# Nanobody mutations at the interface with a Methanocorpusculaceae protein adenylyltransferase

The target was a protein adenylyltransferase from Methanocorpusculaceae, possibly a single domain of the full protein. Its binding site combined a helical surface with neighbouring strands, and the binder was a 119-residue nanobody (VHH).

Target sequence: MSIRQTVLETLEHEYPYLQERFGLVQLRLFGSVSRGEDSEESDIDLLYIFKPEYETYQNLFALHEYLTELFGRKVDLVSEEWSGERFLSVVLQDAVTCSAGGMA

Starting nanobody sequence: QVQLVESGGGLVQAGGSLRLSCAASGYTSSIGAYGWYRQAPGKERELVAGIDRETGDTYYADSVKGRFTISRDNAKNTVYLQMNSLKPEDTAVYYCAAIALGNIIDFYWGQGTQVTVSS

The two are predicted to dock like this:
Amino acid sequence: MSIRQTVLETLEHEYPYLQERFGLVQLRLFGSVSRGEDSEESDIDLLYIFKPEYETYQNLFALHEYLTELFGRKVDLVSEEWSGERFLSVVLQDAVTCSAGGMA
Amino acid sequence: QVQLVESGGGLVQAGGSLRLSCAASGYTSSIGAYGWYRQAPGKERELVAGIDRETGDTYYADSVKGRFTISRDNAKNTVYLQMNSLKPEDTAVYYCAAIALGNIIDFYWGQGTQVTVSS
């Protein structure tokens, strides 16, 4: 059974805190969970962008620790800023973007 | 994959020093940063120190600034934590961690080494 809806609801609830604590400009769910094609072994795949002053390895460590604890399973983080245009054009077609007003 | 193995923990009197080592093996060229975390009994794990593998830029938690020094030897794929002026509150299991860079950012953890500081 897919965890898609649970992950989306959790992200919607947590995003204001994640944005404030970790300096996120953007957080998007992608991959098998975003498509509802996940299994029990699937990772949660997330694209992120930090505000410039939050672009540090310690913040990246902290974000990953928090999200892993929050979801109780492996979280894969991908830097949107470090990703190639071709990769992004593919994954963004099915990605769900966090916002202050909810998930889109 | 990357594997991390810590060593150097032990029992030391307050005011003493210890040096922790963490040997990385596997695809170590992908490592962007190392970190040392600690977890004391009944407390949450905290990031103590970090170092950028390429630049050597460092980070320290406020509780250890001026007492702990993180360093790395890229030729040996080893990261160190020099702990001076140890206090009983530094007692914890210390974990080595690494960030490996790629399309997906991977996080690796060692098994931990116990540090006990007696008064």

All structures and outcomes were computed rather than measured, with each mutation assessed by scoring the interface of a predicted complex. Residues are numbered sequentially along each chain, not by an antibody scheme.

In the starting model, the nanobody's three binding loops (CDR1, CDR2 and CDR3) and part of its framework covered the target's helical residues Y57, Q58, L60, F61 and H64. CDR3 also reached target strand residues Y48, D76 and L77. Each mutant was made from, and compared with, the best design up to that point, called the current lead.

## 1. L101I

The CDR3 mutation L101I ranked worse than the starting design. Leucine had only grazed target Y57, whereas isoleucine, which branches closer to the backbone, packed against it. The closer contact did not explain the decline, and L101 was retained.

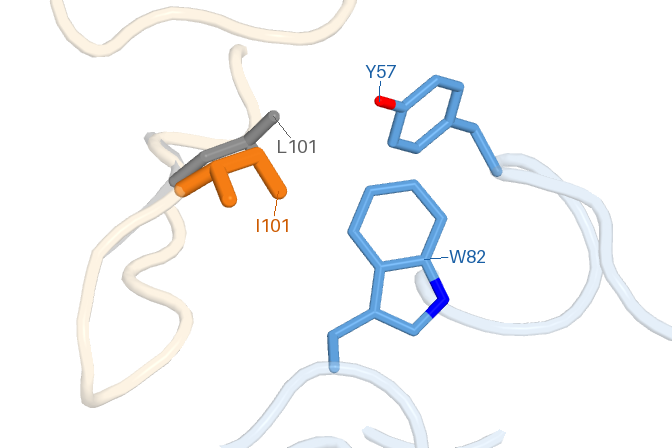
L101I near target Y57 and W82, with the old side chain in gray, the new one in orange and target residues in blue. The close-ups each come from a single predicted structure, whose polar contacts are dashed; a bond that most other predictions lack is treated as absent in the text.

## 2. A98L

A98L, in CDR3, was predicted to be severely damaging. The alanine had made marginal contact with target F61, and with leucine the nanobody could not be placed reliably on the target. The position may have had little room for a larger side chain. The starting design remained the current lead.

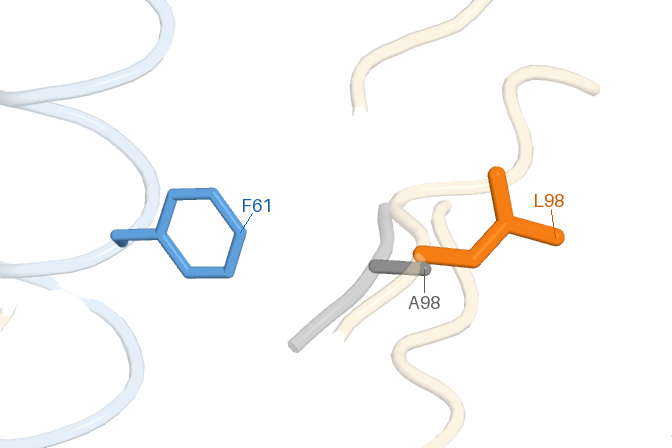
The A98L mutation beside target F61.

## 3. G35L

With G35L in CDR1, computed binding went up. Glycine, which has no side chain, had scarcely reached target F61. Leucine packed against both Q58 and F61 of the target, and binder L101 also settled against target Y57. The added hydrophobic bulk probably filled space beside the F61 ring. This mutant became the current lead.

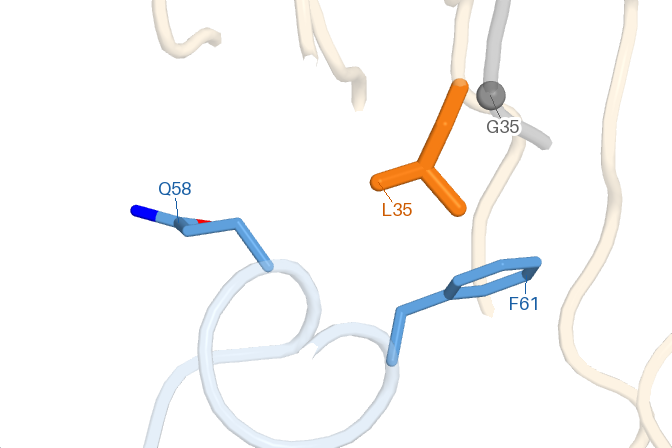
G35L with target Q58 and F61.

## 4. Y59F

The CDR2 mutation Y59F was predicted to be tolerated, ranking about level with the current lead. Phenylalanine rested on target Q58 as tyrosine had, although binder L35 lost its own contact with that residue. The tyrosine hydroxyl therefore appeared to contribute little. The mutation was not carried forward.

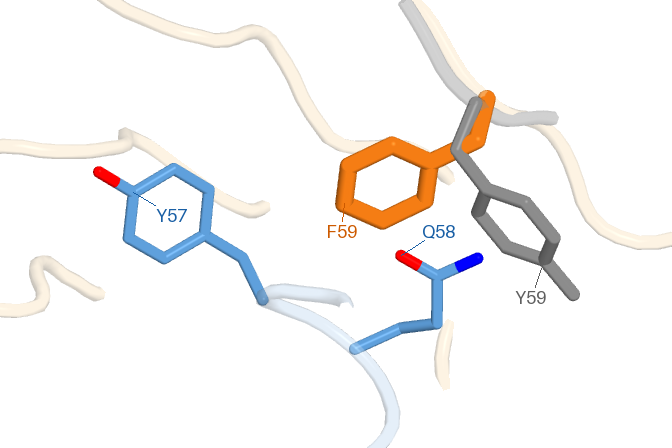
Y59F next to target Y57 and Q58.

## 5. F107M

F107M, in CDR3, was expected to reduce affinity sharply. In the current lead, the phenylalanine ring lay against target L60, F61 and H64, whereas the mutant gave no dependable binding arrangement. Methionine is also hydrophobic, but its flexible chain probably could not replace a broad, rigid ring across these helical residues. F107 was kept.

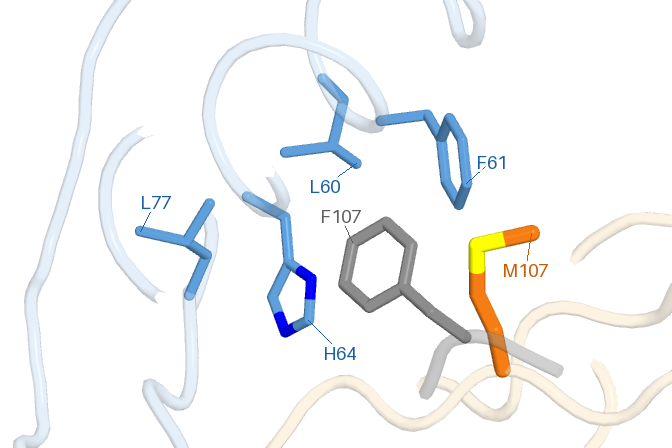
F107M among target L60, F61, H64 and L77.

## 6. Y59I

The Y59I mutant, altered in CDR2, was inferior by the score. Isoleucine preserved the packing against target Q58. Elsewhere, binder F107 gained contact with target L77 and binder W109 formed a hydrogen bond to target E65, while binder L35 lost contact with target Q58. These mixed changes offered no clear cause for the decline, and the current lead stood.

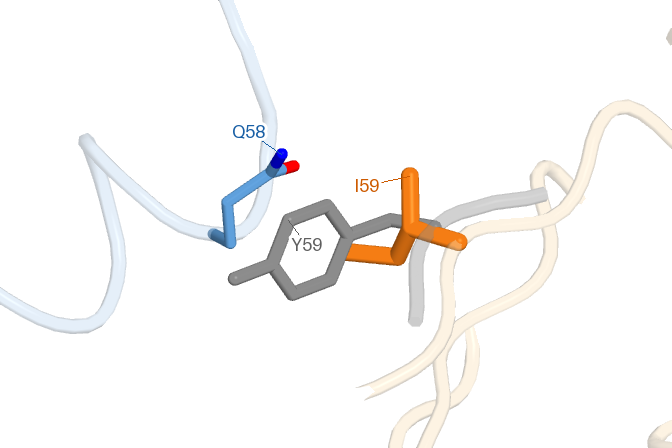
The Y59I mutation beside target Q58.

## 7. G32Y

G32Y, in CDR1, was expected to enhance affinity. Where glycine had only brushed target Y57, the new tyrosine packed against it. The backbone of binder CDR2 residues G50, I51 and D57 also gained hydrogen bonds to target Y57, while binder L101 lost its packing there.

A tyrosine on a target offers both a ring to cover and a hydroxyl to pair with. The added binder ring may have helped seat target Y57 where CDR2 could meet its polar needs. The mutant, carrying G35L and G32Y, became the current lead.

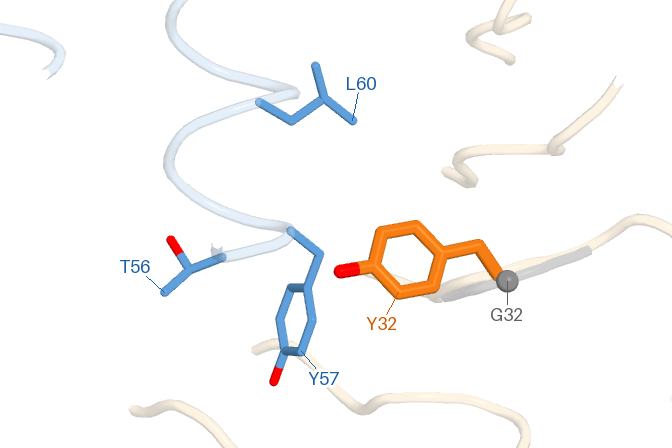
G32Y with target T56, Y57 and L60.

## 8. Y32F

Computed binding went down steeply with Y32F in CDR1. Binder Y32 had lain against target Y57, but the phenylalanine mutant yielded no trustworthy model of the complex. Since only the hydroxyl was removed, a ring alone seemed insufficient. Y32 had shown no hydrogen bond to the target, however, so its contacts left the size of the loss unexplained. Tyrosine was retained.

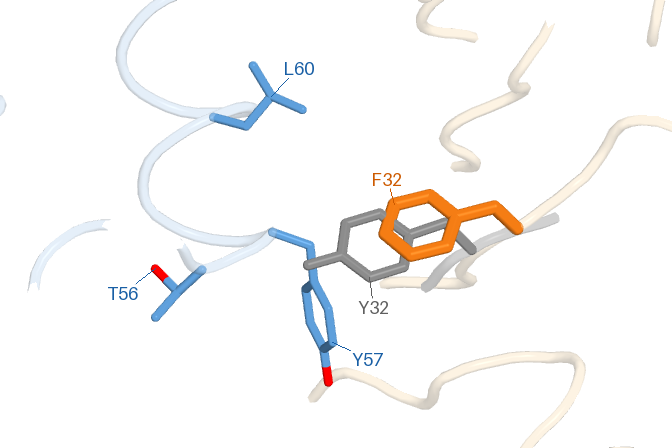
Y32F near target T56, Y57 and L60.

## 9. I104P

The CDR3 mutation I104P was predicted to be advantageous. Isoleucine had contacted target strand residues D76 and V78. Proline kept the D76 contact, and the adjacent binder residue N103 took up packing against V78.

Proline restricts backbone rotation, so it may have steadied the loop next to binder I105, whose backbone hydrogen-bonded to that of target L77. I104P joined G35L and G32Y in the current lead.

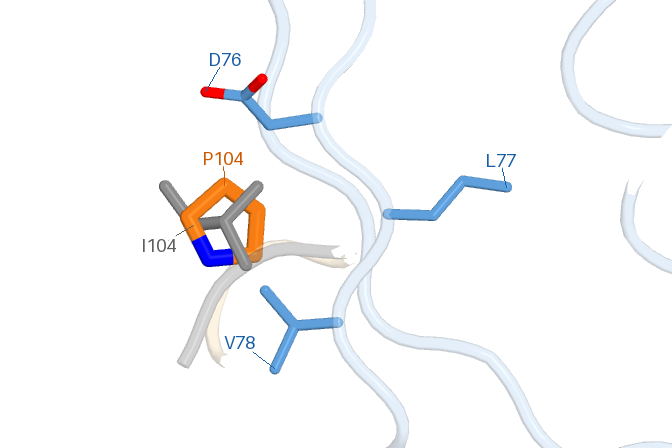
I104P alongside target D76, L77 and V78.

## 10. A98P

A98P, in CDR3, ranked far worse than the current lead. Alanine had been only in glancing contact with target F61, yet the mutant's position on the target became uncertain. Proline lacks a backbone amide hydrogen and may have distorted the base of the loop. Together with A98L, this suggested a structural role for the alanine, which was kept.

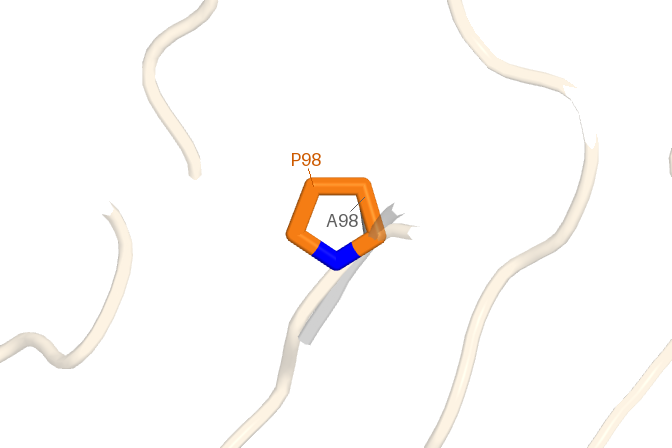
A98P overlaid on the earlier design's pose, with no target residue close enough to be drawn.

## 11. L35P

The CDR1 mutation L35P was expected to reduce affinity greatly. In the current lead, leucine sat against target Y57 and F61, and with proline no reliable complex emerged. Proline probably gave up the reach that leucine had added over glycine, and it may also have disturbed the local backbone. L35 stayed in place.

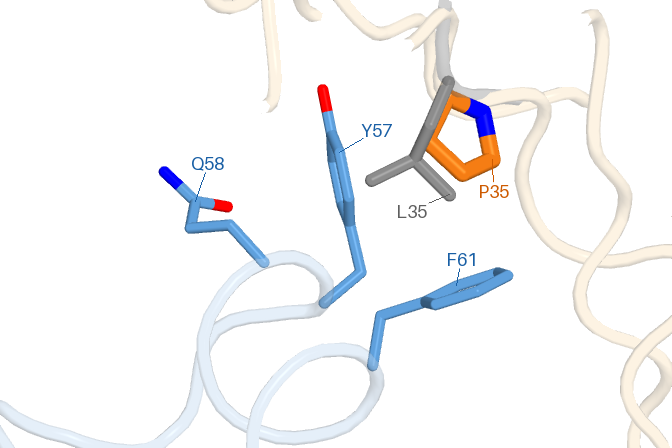
L35P with target Y57, Q58 and F61.

## 12. I99Y

I99Y, in CDR3, was markedly inferior by the score. Isoleucine had nestled among target Y57, L60 and F61, at the centre of the hydrophobic helical patch. The mutant could not be positioned with confidence. A longer aromatic side chain with a polar tip was probably a poor fit for this space, and the mutation was discarded.

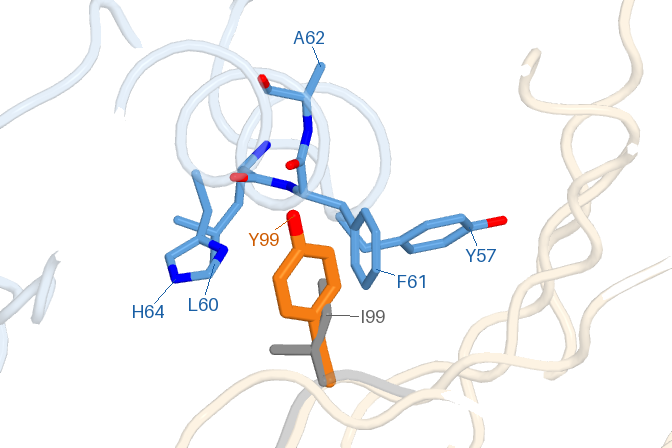
I99Y superimposed on the earlier design's pose, with target Y57, L60, F61, A62 and H64.

## 13. Y59F

Y59F in CDR2, now made on a lead that also carried G32Y and I104P, left computed binding essentially unchanged. Both residues packed against target Y57 and Q58 and made a backbone hydrogen bond to Y57. That bond did not involve the binder's hydroxyl, which was consistent with the neutral result. The current lead kept Y59.

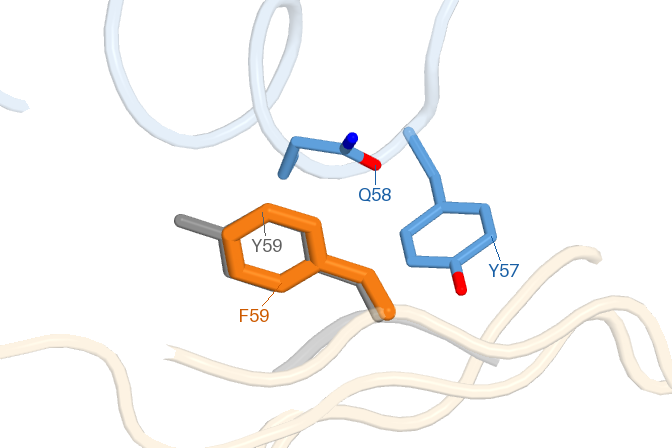
The Y59F mutation beside target Y57 and Q58.

## 14. P104Y

With P104Y in CDR3, computed binding went down substantially. Tyrosine contacted target D76 and V78, whereas proline had packed only against D76, and binder N103 lost its contact with V78. This resembled the earlier pattern with isoleucine, suggesting that loop shape mattered more here than the reach of the side chain. Proline was retained.

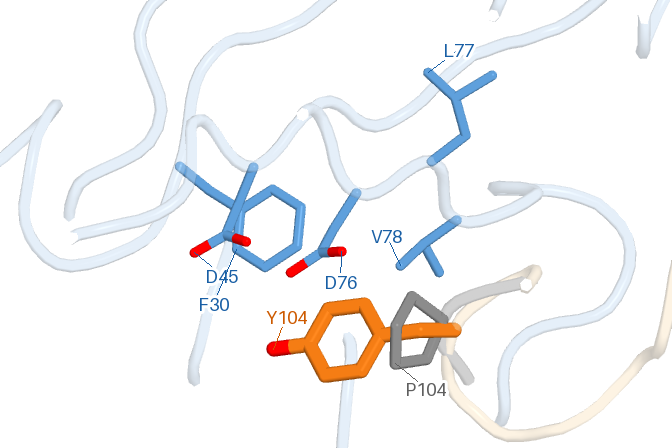
P104Y near target F30, D45, D76, L77 and V78.

## 15. A33G

A33G, in CDR1, was predicted to be highly damaging. Alanine had packed against target Y57, and without its methyl group the model did not settle on a credible binding mode. Glycine may have both left a gap beside the target ring and loosened the loop bearing binder Y32. The current lead was unchanged.

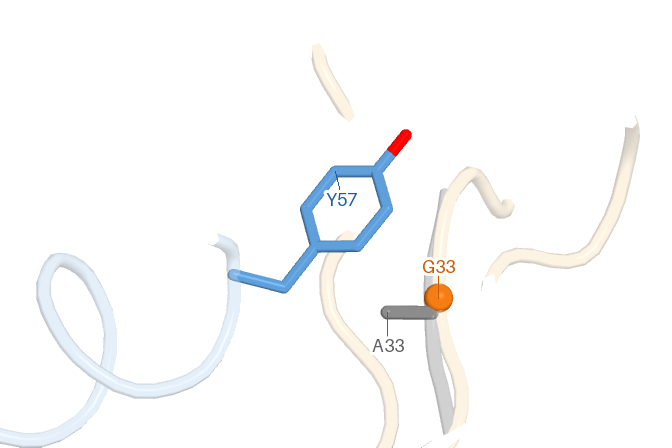
A33G next to target Y57.

## 16. Y59T

The CDR2 mutant Y59T ranked about the same as the current lead and was not adopted. Threonine maintained the backbone hydrogen bond to target Y57 and the packing against target Y57 and Q58, so an aromatic ring appeared unnecessary. Because threonine branches like isoleucine, branching alone was an unlikely explanation for the Y59I result, although that mutant came from an earlier lead.

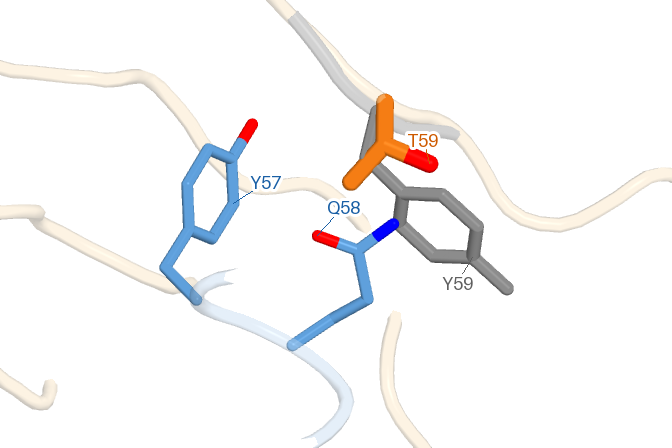
Y59T with target Y57 and Q58.

## 17. F107N

A large reduction in affinity was expected from F107N in CDR3. Phenylalanine had bridged target helix residues L60, F61 and H64 and strand residue L77, while the asparagine mutant had no well-defined placement. A small polar amide was probably ill suited to covering this largely nonpolar surface. The mutation was dropped.

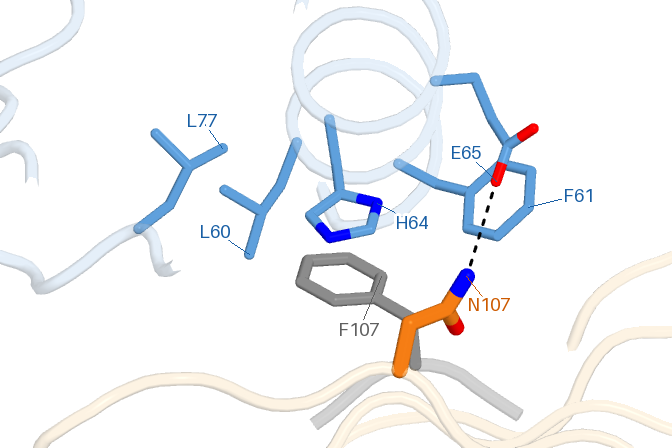
F107N among target L60, F61, H64, E65 and L77.

## 18. F107P

F107P, in CDR3, was far inferior by the score and was not kept. It removed the ring that had contacted target L60, F61, H64 and L77, and the resulting complex was too uncertain to interpret. Proline may have strained the backbone, but the similar outcomes with methionine and asparagine pointed to loss of the ring as the shared cause.

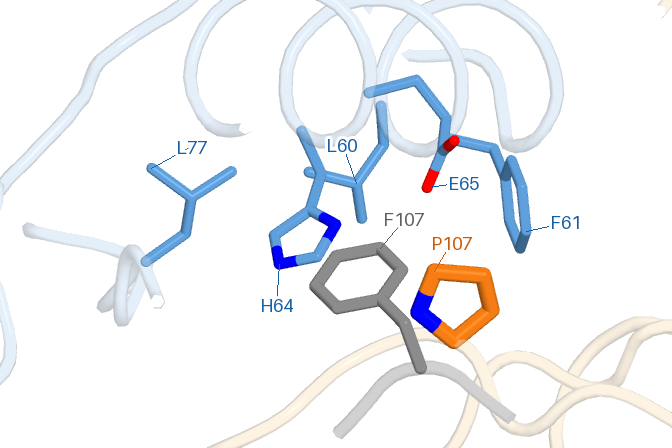
F107P overlaid on the earlier design's pose, with target L60, F61, H64, E65 and L77.

## The resulting design

The best design overall carried G32Y, G35L and I104P. It ranked far better than the starting nanobody, and its interface was predicted with confidence.

Final nanobody sequence: QVQLVESGGGLVQAGGSLRLSCAASGYTSSIYAYLWYRQAPGKERELVAGIDRETGDTYYADSVKGRFTISRDNAKNTVYLQMNSLKPEDTAVYYCAAIALGNPIDFYWGQGTQVTVSS

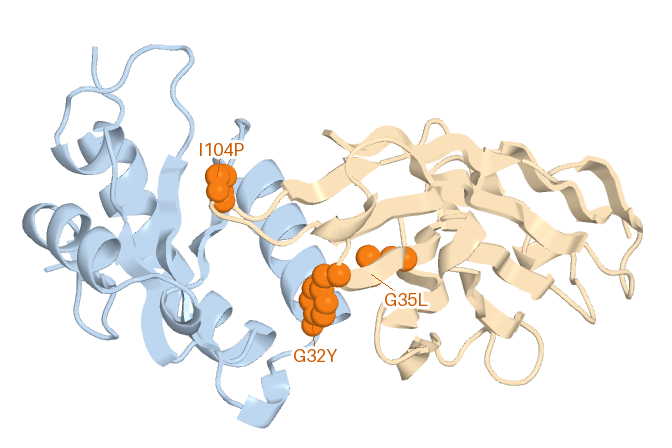
The whole final complex, with the target in pale blue, the binder in pale orange and the side chains that differ from the start as orange spheres.

## What the predictions favored against this target

On the helical surface, the predictions favored close packing around target Y57, L60 and F61. Binder positions 32 and 35, both initially glycine, benefited from a tyrosine and a leucine, respectively. Small A33, aliphatic I99 and aromatic F107 each ranked far above the replacements tried. Target Y57 also took hydrogen bonds from the backbone of binder G50, I51, D57 and Y59. Around this core, binder Y37, A97 and W109 contacted target F61 and binder L47 contacted target Q58, although these positions were not varied.

Along the target strand, the predictions favored proline at binder position 104, against target D76, probably for the loop shape it imposed. On one side of it, binder N103 contacted target V78 and the helical residue F87. On the other, binder I105 packed against target Y48 and L60 and paired its backbone with that of target L77.

The changes to avoid in the binder, by these predictions, were removing the F107 ring, the Y32 hydroxyl or the A33 methyl, placing bulkier residues at 98, 99 or 104, and introducing proline at 35, 98 or 107. Isoleucine at 59 or 101 was less damaging but still unfavorable, while position 59 accepted tyrosine, phenylalanine or threonine. Extra contact alone did not ensure better computed binding: the favored combination was well-fitted side chains around target Y57 and F61, backbone hydrogen bonds to Y57, and a CDR3 shaped to follow the strand.